Substitutions in a nanobody directed at a DUF4440 domain-containing protein

The target is a DUF4440 domain-containing protein, with the sequence: MTHSLQLRFAITLVVFAISPLSRGADSTMQANDEKPIRALIAAMSEAFAKLDAHAFSIVFHEDADFTNVWGMTAHGRKAIEEFHRPLLEGDGSGPIPSFKHAELKVMDTRIRFLRPDVASVDATWTQTGAVQNGHDMGVRKGLLMLIATKQGDDWGIAVMHNMDLPVTK

The starting nanobody, numbered sequentially along its chain, is: EVQLVESGGGLVQAGGSLRLSCVASGIDFEDYAGAWYRQPPGNERDWVATIWFGMPFYADSVKGRFTVSRDNAKNTLYLQMNSLEPEDTATYYCWDDRNKIWGQGTLVTVSS

Structure prediction before any mutation:
Amino acid sequence: MTHSLQLRFAITLVVFAISPLSRGADSTMQANDEKPIRALIAAMSEAFAKLDAHAFSIVFHEDADFTNVWGMTAHGRKAIEEFHRPLLEGDGSGPIPSFKHAELKVMDTRIRFLRPDVASVDATWTQTGAVQNGHDMGVRKGLLMLIATKQGDDWGIAVMHNMDLPVTK
Amino acid sequence: EVQLVESGGGLVQAGGSLRLSCVASGIDFEDYAGAWYRQPPGNERDWVATIWFGMPFYADSVKGRFTVSRDNAKNTLYLQMNSLEPEDTATYYCWDDRNKIWGQGTLVTVSS
Repeated sequence: MTHSLQLRFAITLVVFAISPLSRGADSTMQANDEKPIRALIAAMSEAFAKLDAHAFSIVFHEDADFTNVWGMTAHGRKAIEEFHRPLLEGDGSGPIPSFKHAELKVMDTRIRFLRPDVASVDATWTQTGAVQNGHDMGVRKGLLMLIATKQGDDWGIAVMHNMDLPVTK
Repeated sequence: EVQLVESGGGLVQAGGSLRLSCVASGIDFEDYAGAWYRQPPGNERDWVATIWFGMPFYADSVKGRFTVSRDNAKNTLYLQMNSLEPEDTATYYCWDDRNKIWGQGTLVTVSS
């Protein structure tokens, strides 16, 4: 709490103190804008942990694009949900990987506002326990890049790309 | 009622070609995973090819000889089989992963 003149007050002083607090308001406004974007990232991780392809899809705008590490693209929220459904529900016995027993961690999230209503997000991720063709895929590491946009009062993902990284031995 | 119906099987000489079709009714394939499996006489059912969001996947034994494709306007999954070998003799089955549905199969016999 600021003792800040109990700033709000001396009515002249509240006006005066408002000037010193404008920087705090700006920082609070910017922190608030980052909070909903970080919530989108957290919601994606939570959806994977819950094996819920629908919950994963709702963080995207309706016309969003998703591209996986193999360059496969799903266009639109419905397609993004259906793309992830076999990954979260399948057993990995065929060519489509299963993340049913996988653990995904997203780290080092960096948000850059390109415009007040457009942000780029870069993060790293690690995954263990994914299965493909009946075999454990081992430790996977990668980069996540996405563009978040604010439409009305709602932030959502407009574009998302993933990229595999080499695993250091 | 949801059904997958395969067609295009038959007898062919080694080195020949066949095109299998799988028509879906009651569901739409769209971009979802569609696959071909085959069951050689006296053996287990083996994966052959999958198409998923436009990306094809092949078992090693058929790479370069078989091509999986899909025509969503006709709601049909295809398997083009070229350079057929006697070891390709099997009943071929269509599989829709989203709905977990098999077709009834079409027999392919490759003679030497």

All structures here are predicted, and every outcome is computed from them rather than measured.

1. The first round makes the substitutions E30D, W52F and M55S in the starting design, the initial parent. Binder Glu30 grazes target Lys78, Trp52 lies against target Met72, Phe83, Pro86, Leu87 and Ile96, and Met55 meets target Met72. This binder is predicted to bind far more weakly than the parent. Its pose shifts, Phe52 lacks the contacts with target Phe83 and Leu87, and binder Arg98 loses its salt bridge to target Glu82. The smaller ring probably covers too little of this hydrophobic patch.

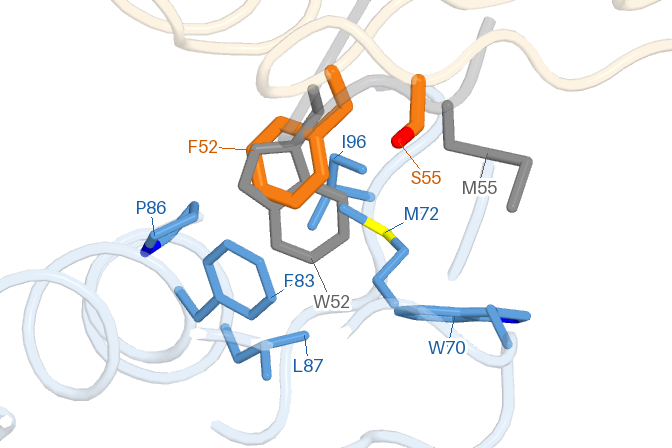
W52F and M55S beside target Met72, Phe83, Pro86 and Ile96, with old side chains gray, new ones orange and target residues blue. Only one of the repeated predictions is pictured each time, with dashes for its possible hydrogen bonds; the text follows the consensus of the predictions, so the two can differ.

2. Binder Tyr32 rests on target Glu82, Phe53 on target Ala74, Ala79, Glu82 and Phe83, and Asp97 brushes target Pro86. With Y32R, F53R and D97I, the binder is expected to grip the target much worse. No reliable pose emerges, so contacts cannot be assigned, but a charge in the largely nonpolar site of Phe53 is a plausible liability.

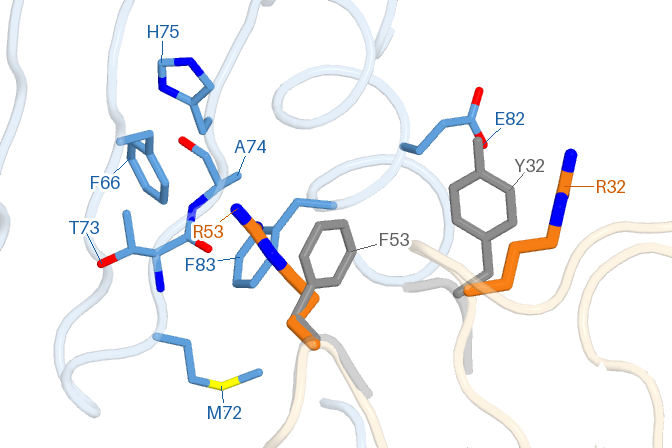
F53R and Y32R, overlaid on the parent's pose, near target Ala74, Glu82 and Phe83.

3. Binder Met55 contacts target Met72, while Asp97 lies at the edge of target Pro86. With M55W and D97S, predicted binding weakens sharply. Trp55 adds target Trp70, Ser97 has no lasting contact, and binder Lys100 gains a salt bridge to target Glu89. These contacts do not explain the loss.

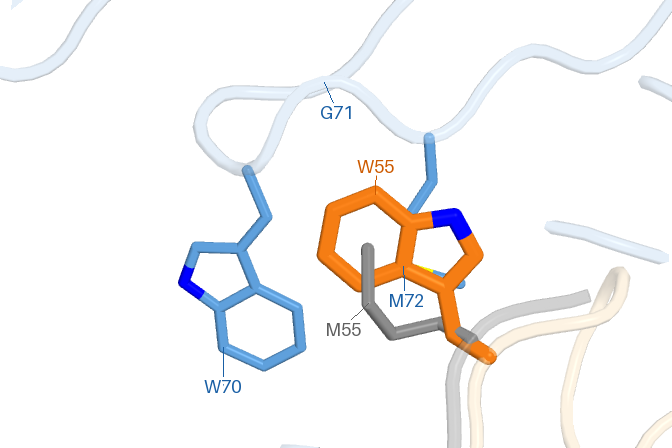
M55W beside target Trp70, Gly71 and Met72.

4. This round evaluates D31L and M55K, replacing an aspartate with no stable contact and the methionine on target Met72. The variant is predicted to bind more strongly and becomes the parent. Leu31, in CDR1, settles against target Lys78, Ala79 and Glu82, while Lys55 spans target Trp70 and Met72. Leucine may suit the aliphatic parts of this helix, and it removes a negative charge near Glu82, although either substitution could supply the gain.

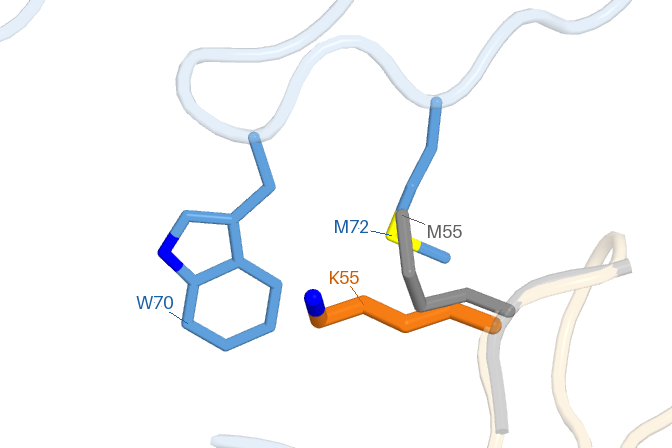
M55K beside target Trp70 and Met72.

5. Binder Leu31 now covers target Lys78, Ala79 and Glu82, Tyr32 shares that glutamate, and Lys55 touches target Trp70 and Met72. With L31A, Y32W and K55M, the modelled grip is far worse. Ala31 retains only Glu82, Trp32 has no steady partner, and Met55 lets go of Trp70. The lost packing apparently outweighs a new salt bridge from binder Asp28 to target Lys78.

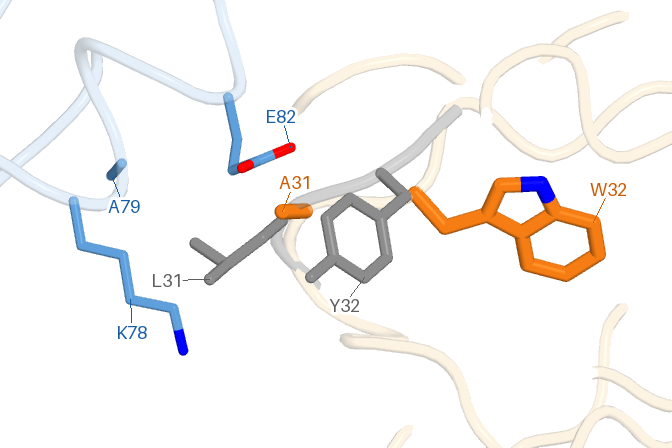
L31A and Y32W near target Lys78, Ala79 and Glu82.

6. In CDR2, Phe53 sits among target Ala74, Ala79, Glu82 and Phe83, and Phe57 lies on target Trp70 and Pro95. With F53L and F57I, computed binding weakens greatly, and the binder cannot be placed with confidence. Both replacements are hydrophobic, which suggests that ring shape or size matters at one or both sites.

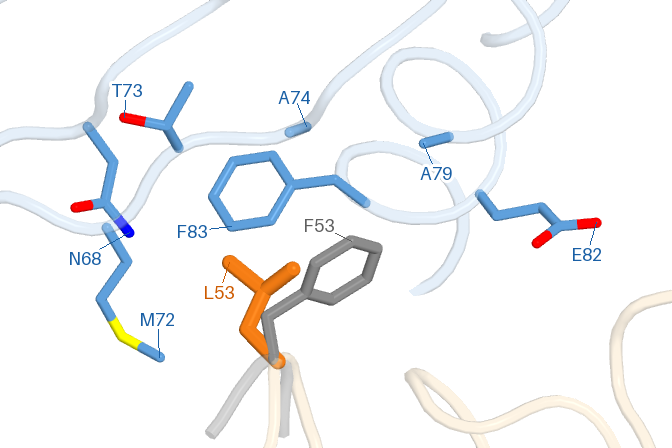
F53L among target Ala74, Ala79, Glu82 and Phe83.

7. L31F, F57Y and R98Y are evaluated together. Binder Leu31 lies along the target helix at Ala79, Phe57 meets target Trp70 and Pro95, and Arg98 pairs with target Glu82 while resting against the like-charged target Arg85. This binder is expected to bind far more weakly than the parent. Its pose is uncertain; the removed salt bridge and the added bulk at position 31 are both possible causes.

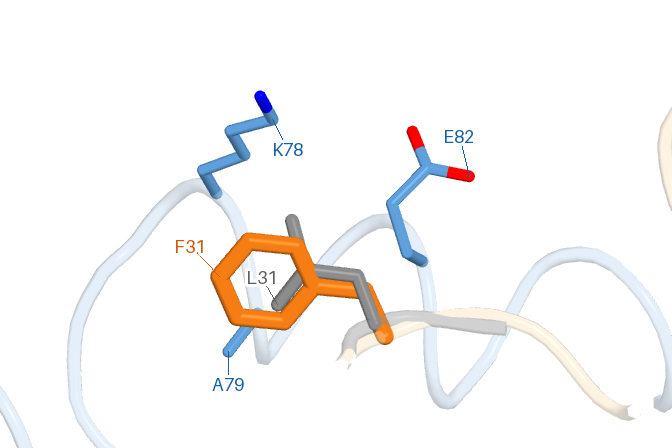
L31F beside target Lys78, Ala79 and Glu82.

8. Binder Leu31 and Phe53 both touch target Ala79 and Glu82, and Trp52 covers the patch around target Phe83 and Ile96. With L31F, W52V and F53V, the binder is predicted to grip much worse. No dependable complex is obtained. Two short, branched valines probably cannot fill the space occupied by the adjacent aromatic residues.

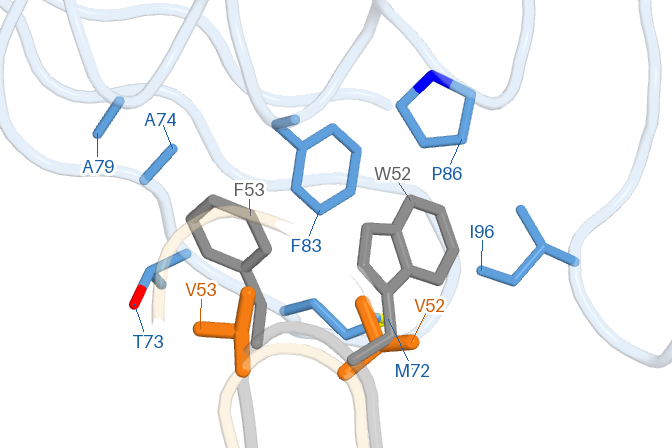
W52V and F53V, overlaid on the parent's pose, near target Met72, Ala74, Phe83 and Ile96.

9. Binder Leu31 and Arg98 share target Glu82, while Phe57 bridges target Trp70 and Pro95. With L31W, F57L and R98G, modelled binding falls steeply. Trp31 makes no steady contact, Leu57 keeps only Pro95, and Gly98 scarcely reaches the target. Binder Tyr32 gains target Ala79, and Trp52 gains target Trp70 and Pro97, but this seems insufficient to offset the missing packing and salt bridge.

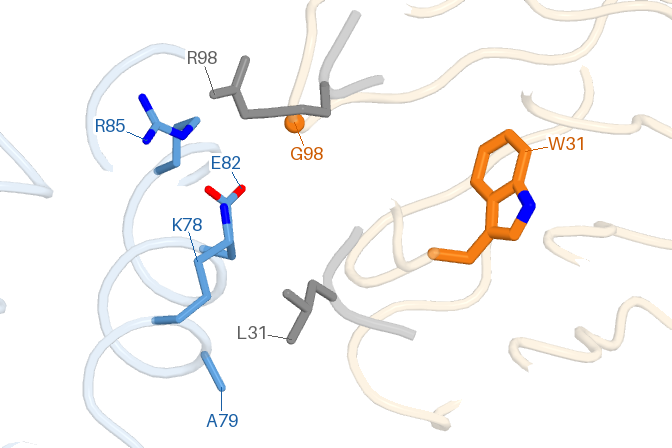
R98G and L31W near target Lys78, Ala79, Glu82 and Arg85.

10. This round tests L31G and F57W, altering the leucine on target Lys78, Ala79 and Glu82 and the phenylalanine on target Trp70 and Pro95. The binder is computed to bind far more weakly than the parent. Trp57 keeps both partners, whereas Gly31 only skims Glu82. Loss of the leucine is the more evident explanation, though the larger ring may also fit poorly.

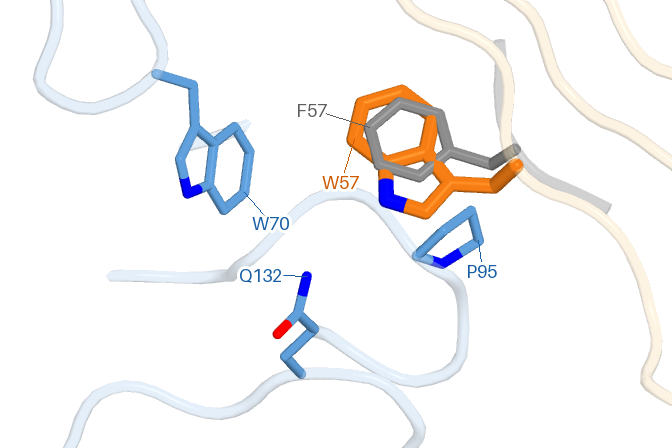
F57W beside target Trp70, Pro95 and Gln132.

11. Binder Tyr32 contacts target Glu82, Lys55 contacts target Trp70 and Met72, and Asp97 just reaches target Pro86. With Y32D, K55R and D97S, the predicted grip is worse. Arg55 preserves the lysine's contacts and Ser97 has no stable one, while Asp32 brings its negative charge close to Glu82. Repulsion between the carboxylates is a likely contributor.

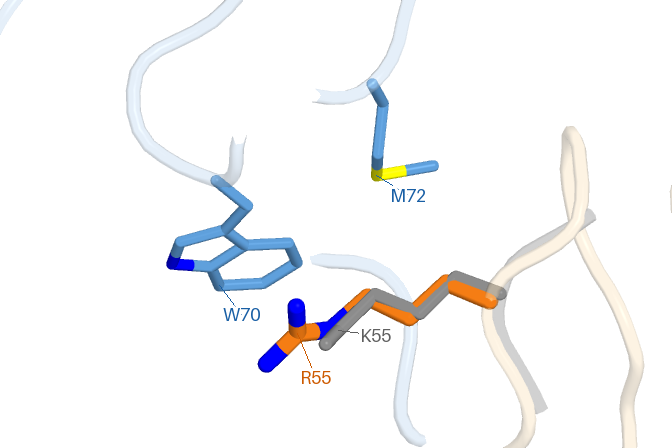
K55R beside target Trp70 and Met72.

12. In CDR1, Tyr32 leans on target Glu82 and Ala33 only grazes target Ile96. With Y32T and A33V, predicted binding improves, and this design becomes the parent. Thr32 has no steady contact, but Val33 fits against target Pro86 and Ile96, and binder Trp52 gains target Trp70. Valine plausibly extends the hydrophobic interface where alanine falls short, though its effect is not separated from that of Thr32.

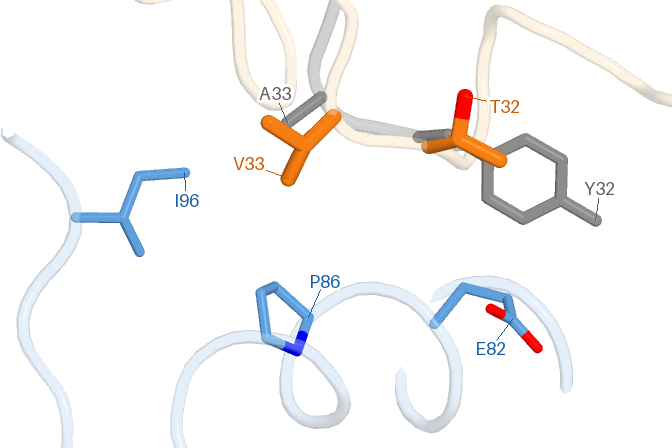
A33V and Y32T near target Glu82, Pro86 and Ile96.

13. T50W and R98Y replace a threonine on target Pro95 and the CDR3 arginine that meets target Glu82 and Arg85. This binder is predicted to bind more weakly than the parent. Trp50 adds target Ile96, and Tyr98 keeps both neighbours but cannot form the salt bridge. The charge pair may therefore be worth more than the added packing.

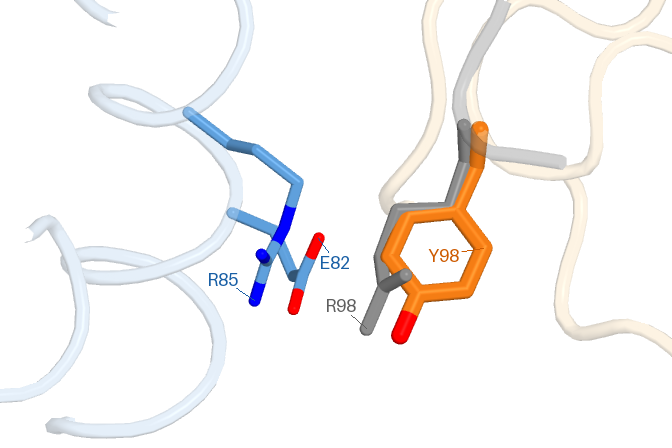
R98Y beside target Glu82 and Arg85.

14. Binder Trp52 and Phe53 cover the nonpolar surface around target Phe83, and Arg98 pairs with target Glu82. With W52Q, F53W and R98S, the binder is expected to grip far worse. No trustworthy pose is found. Losing both the broad ring at position 52 and the salt bridge could account for this, so Trp53 cannot be judged separately.

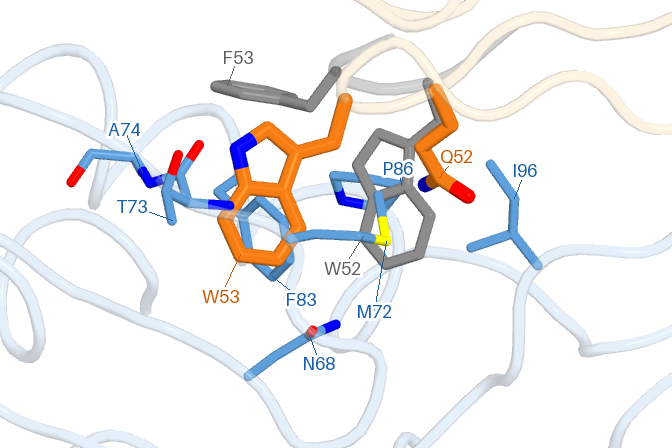
F53W and W52Q, overlaid on the parent's pose, near target Met72, Ala74, Phe83 and Ile96.

15. Binder Phe53 nestles against target Ala74, Ala79, Glu82 and Phe83, while Asp97 brushes target Pro86. With F53Y and D97E, computed binding weakens. Tyr53 hydrogen-bonds to the backbone of Ala79 but packs against only Ala74 and Phe83, and Glu97 has no lasting contact. Accommodating the hydroxyl may cost more in packing than the bond returns.

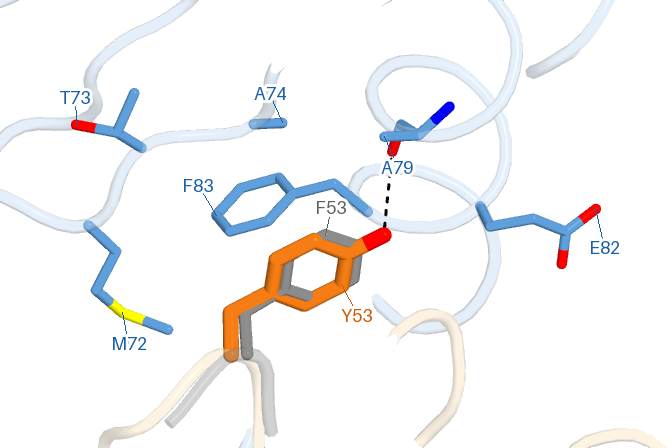
F53Y among target Ala74, Ala79, Glu82 and Phe83.

16. G34L, G54Q and N99H alter one residue in each CDR, none in steady contact with the target. This binder is predicted to bind more strongly than the parent and replaces it. Gln54 hydrogen-bonds to target Thr73, including its backbone, while Leu34 and His99 remain without stable partners. Binder Asp28 also gains a salt bridge to target Lys78, and Trp52 a hydrogen bond to the backbone of target Phe83. The glutamine amide, both donor and acceptor, seems well suited to the target strand, although the other substitutions may help by reshaping the loops.

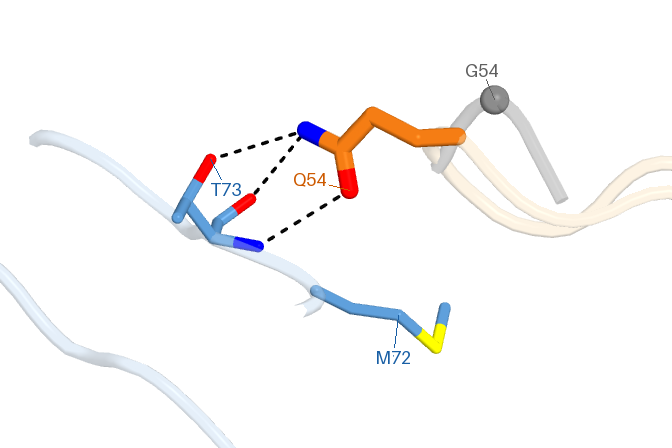
G54Q beside target Met72 and Thr73.

The best design overall is that of round 16, carrying D31L, Y32T, A33V, G34L, G54Q, M55K and N99H. Its interface is modelled with confidence, and it is predicted to bind far more strongly than the starting nanobody. Its sequence is: EVQLVESGGGLVQAGGSLRLSCVASGIDFELTVLAWYRQPPGNERDWVATIWFQKPFYADSVKGRFTVSRDNAKNTLYLQMNSLEPEDTATYYCWDDRHKIWGQGTLVTVSS

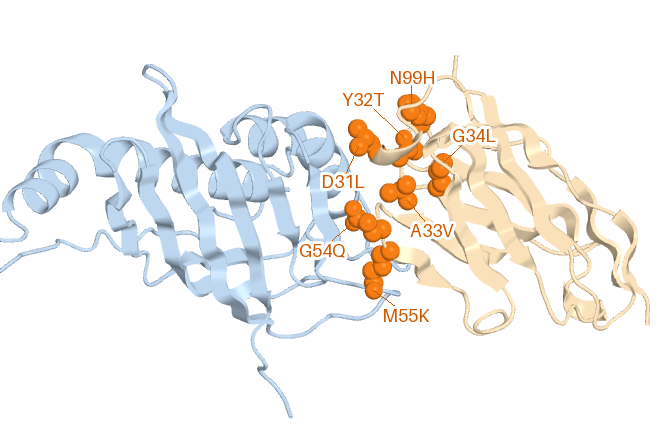
The whole final complex, with the target pale blue, the binder pale orange and side chains that differ from the start as orange spheres.

The predictions favor an aromatic core in CDR2: Trp52 across target Trp70, Met72, Phe83, Pro86, Leu87 and Ile96, Phe53 between target Ala74 and the helix, and Phe57 on target Trp70 and Pro95, a proline also met by framework Trp47. Beside this core they favor moderately sized aliphatic residues, with Leu31 near target Ala79 and Val33 on target Pro86 and Ile96. Polar residues complete the preferred interface: Gln54 bonds to target Thr73, Lys55 lies along target Trp70 and Met72, and Asp28 and Arg98 pair with target Lys78 and Glu82, respectively.

The predictions disfavor designs that shrink or otherwise replace the three CDR2 aromatics, put a very small or aromatic residue at binder position 31, place an acid beside target Glu82, or remove Arg98. Designs that replace binder Asp97 also fare worse, for no reason evident in its contacts. Because every round combines substitutions, each of these preferences remains an inference.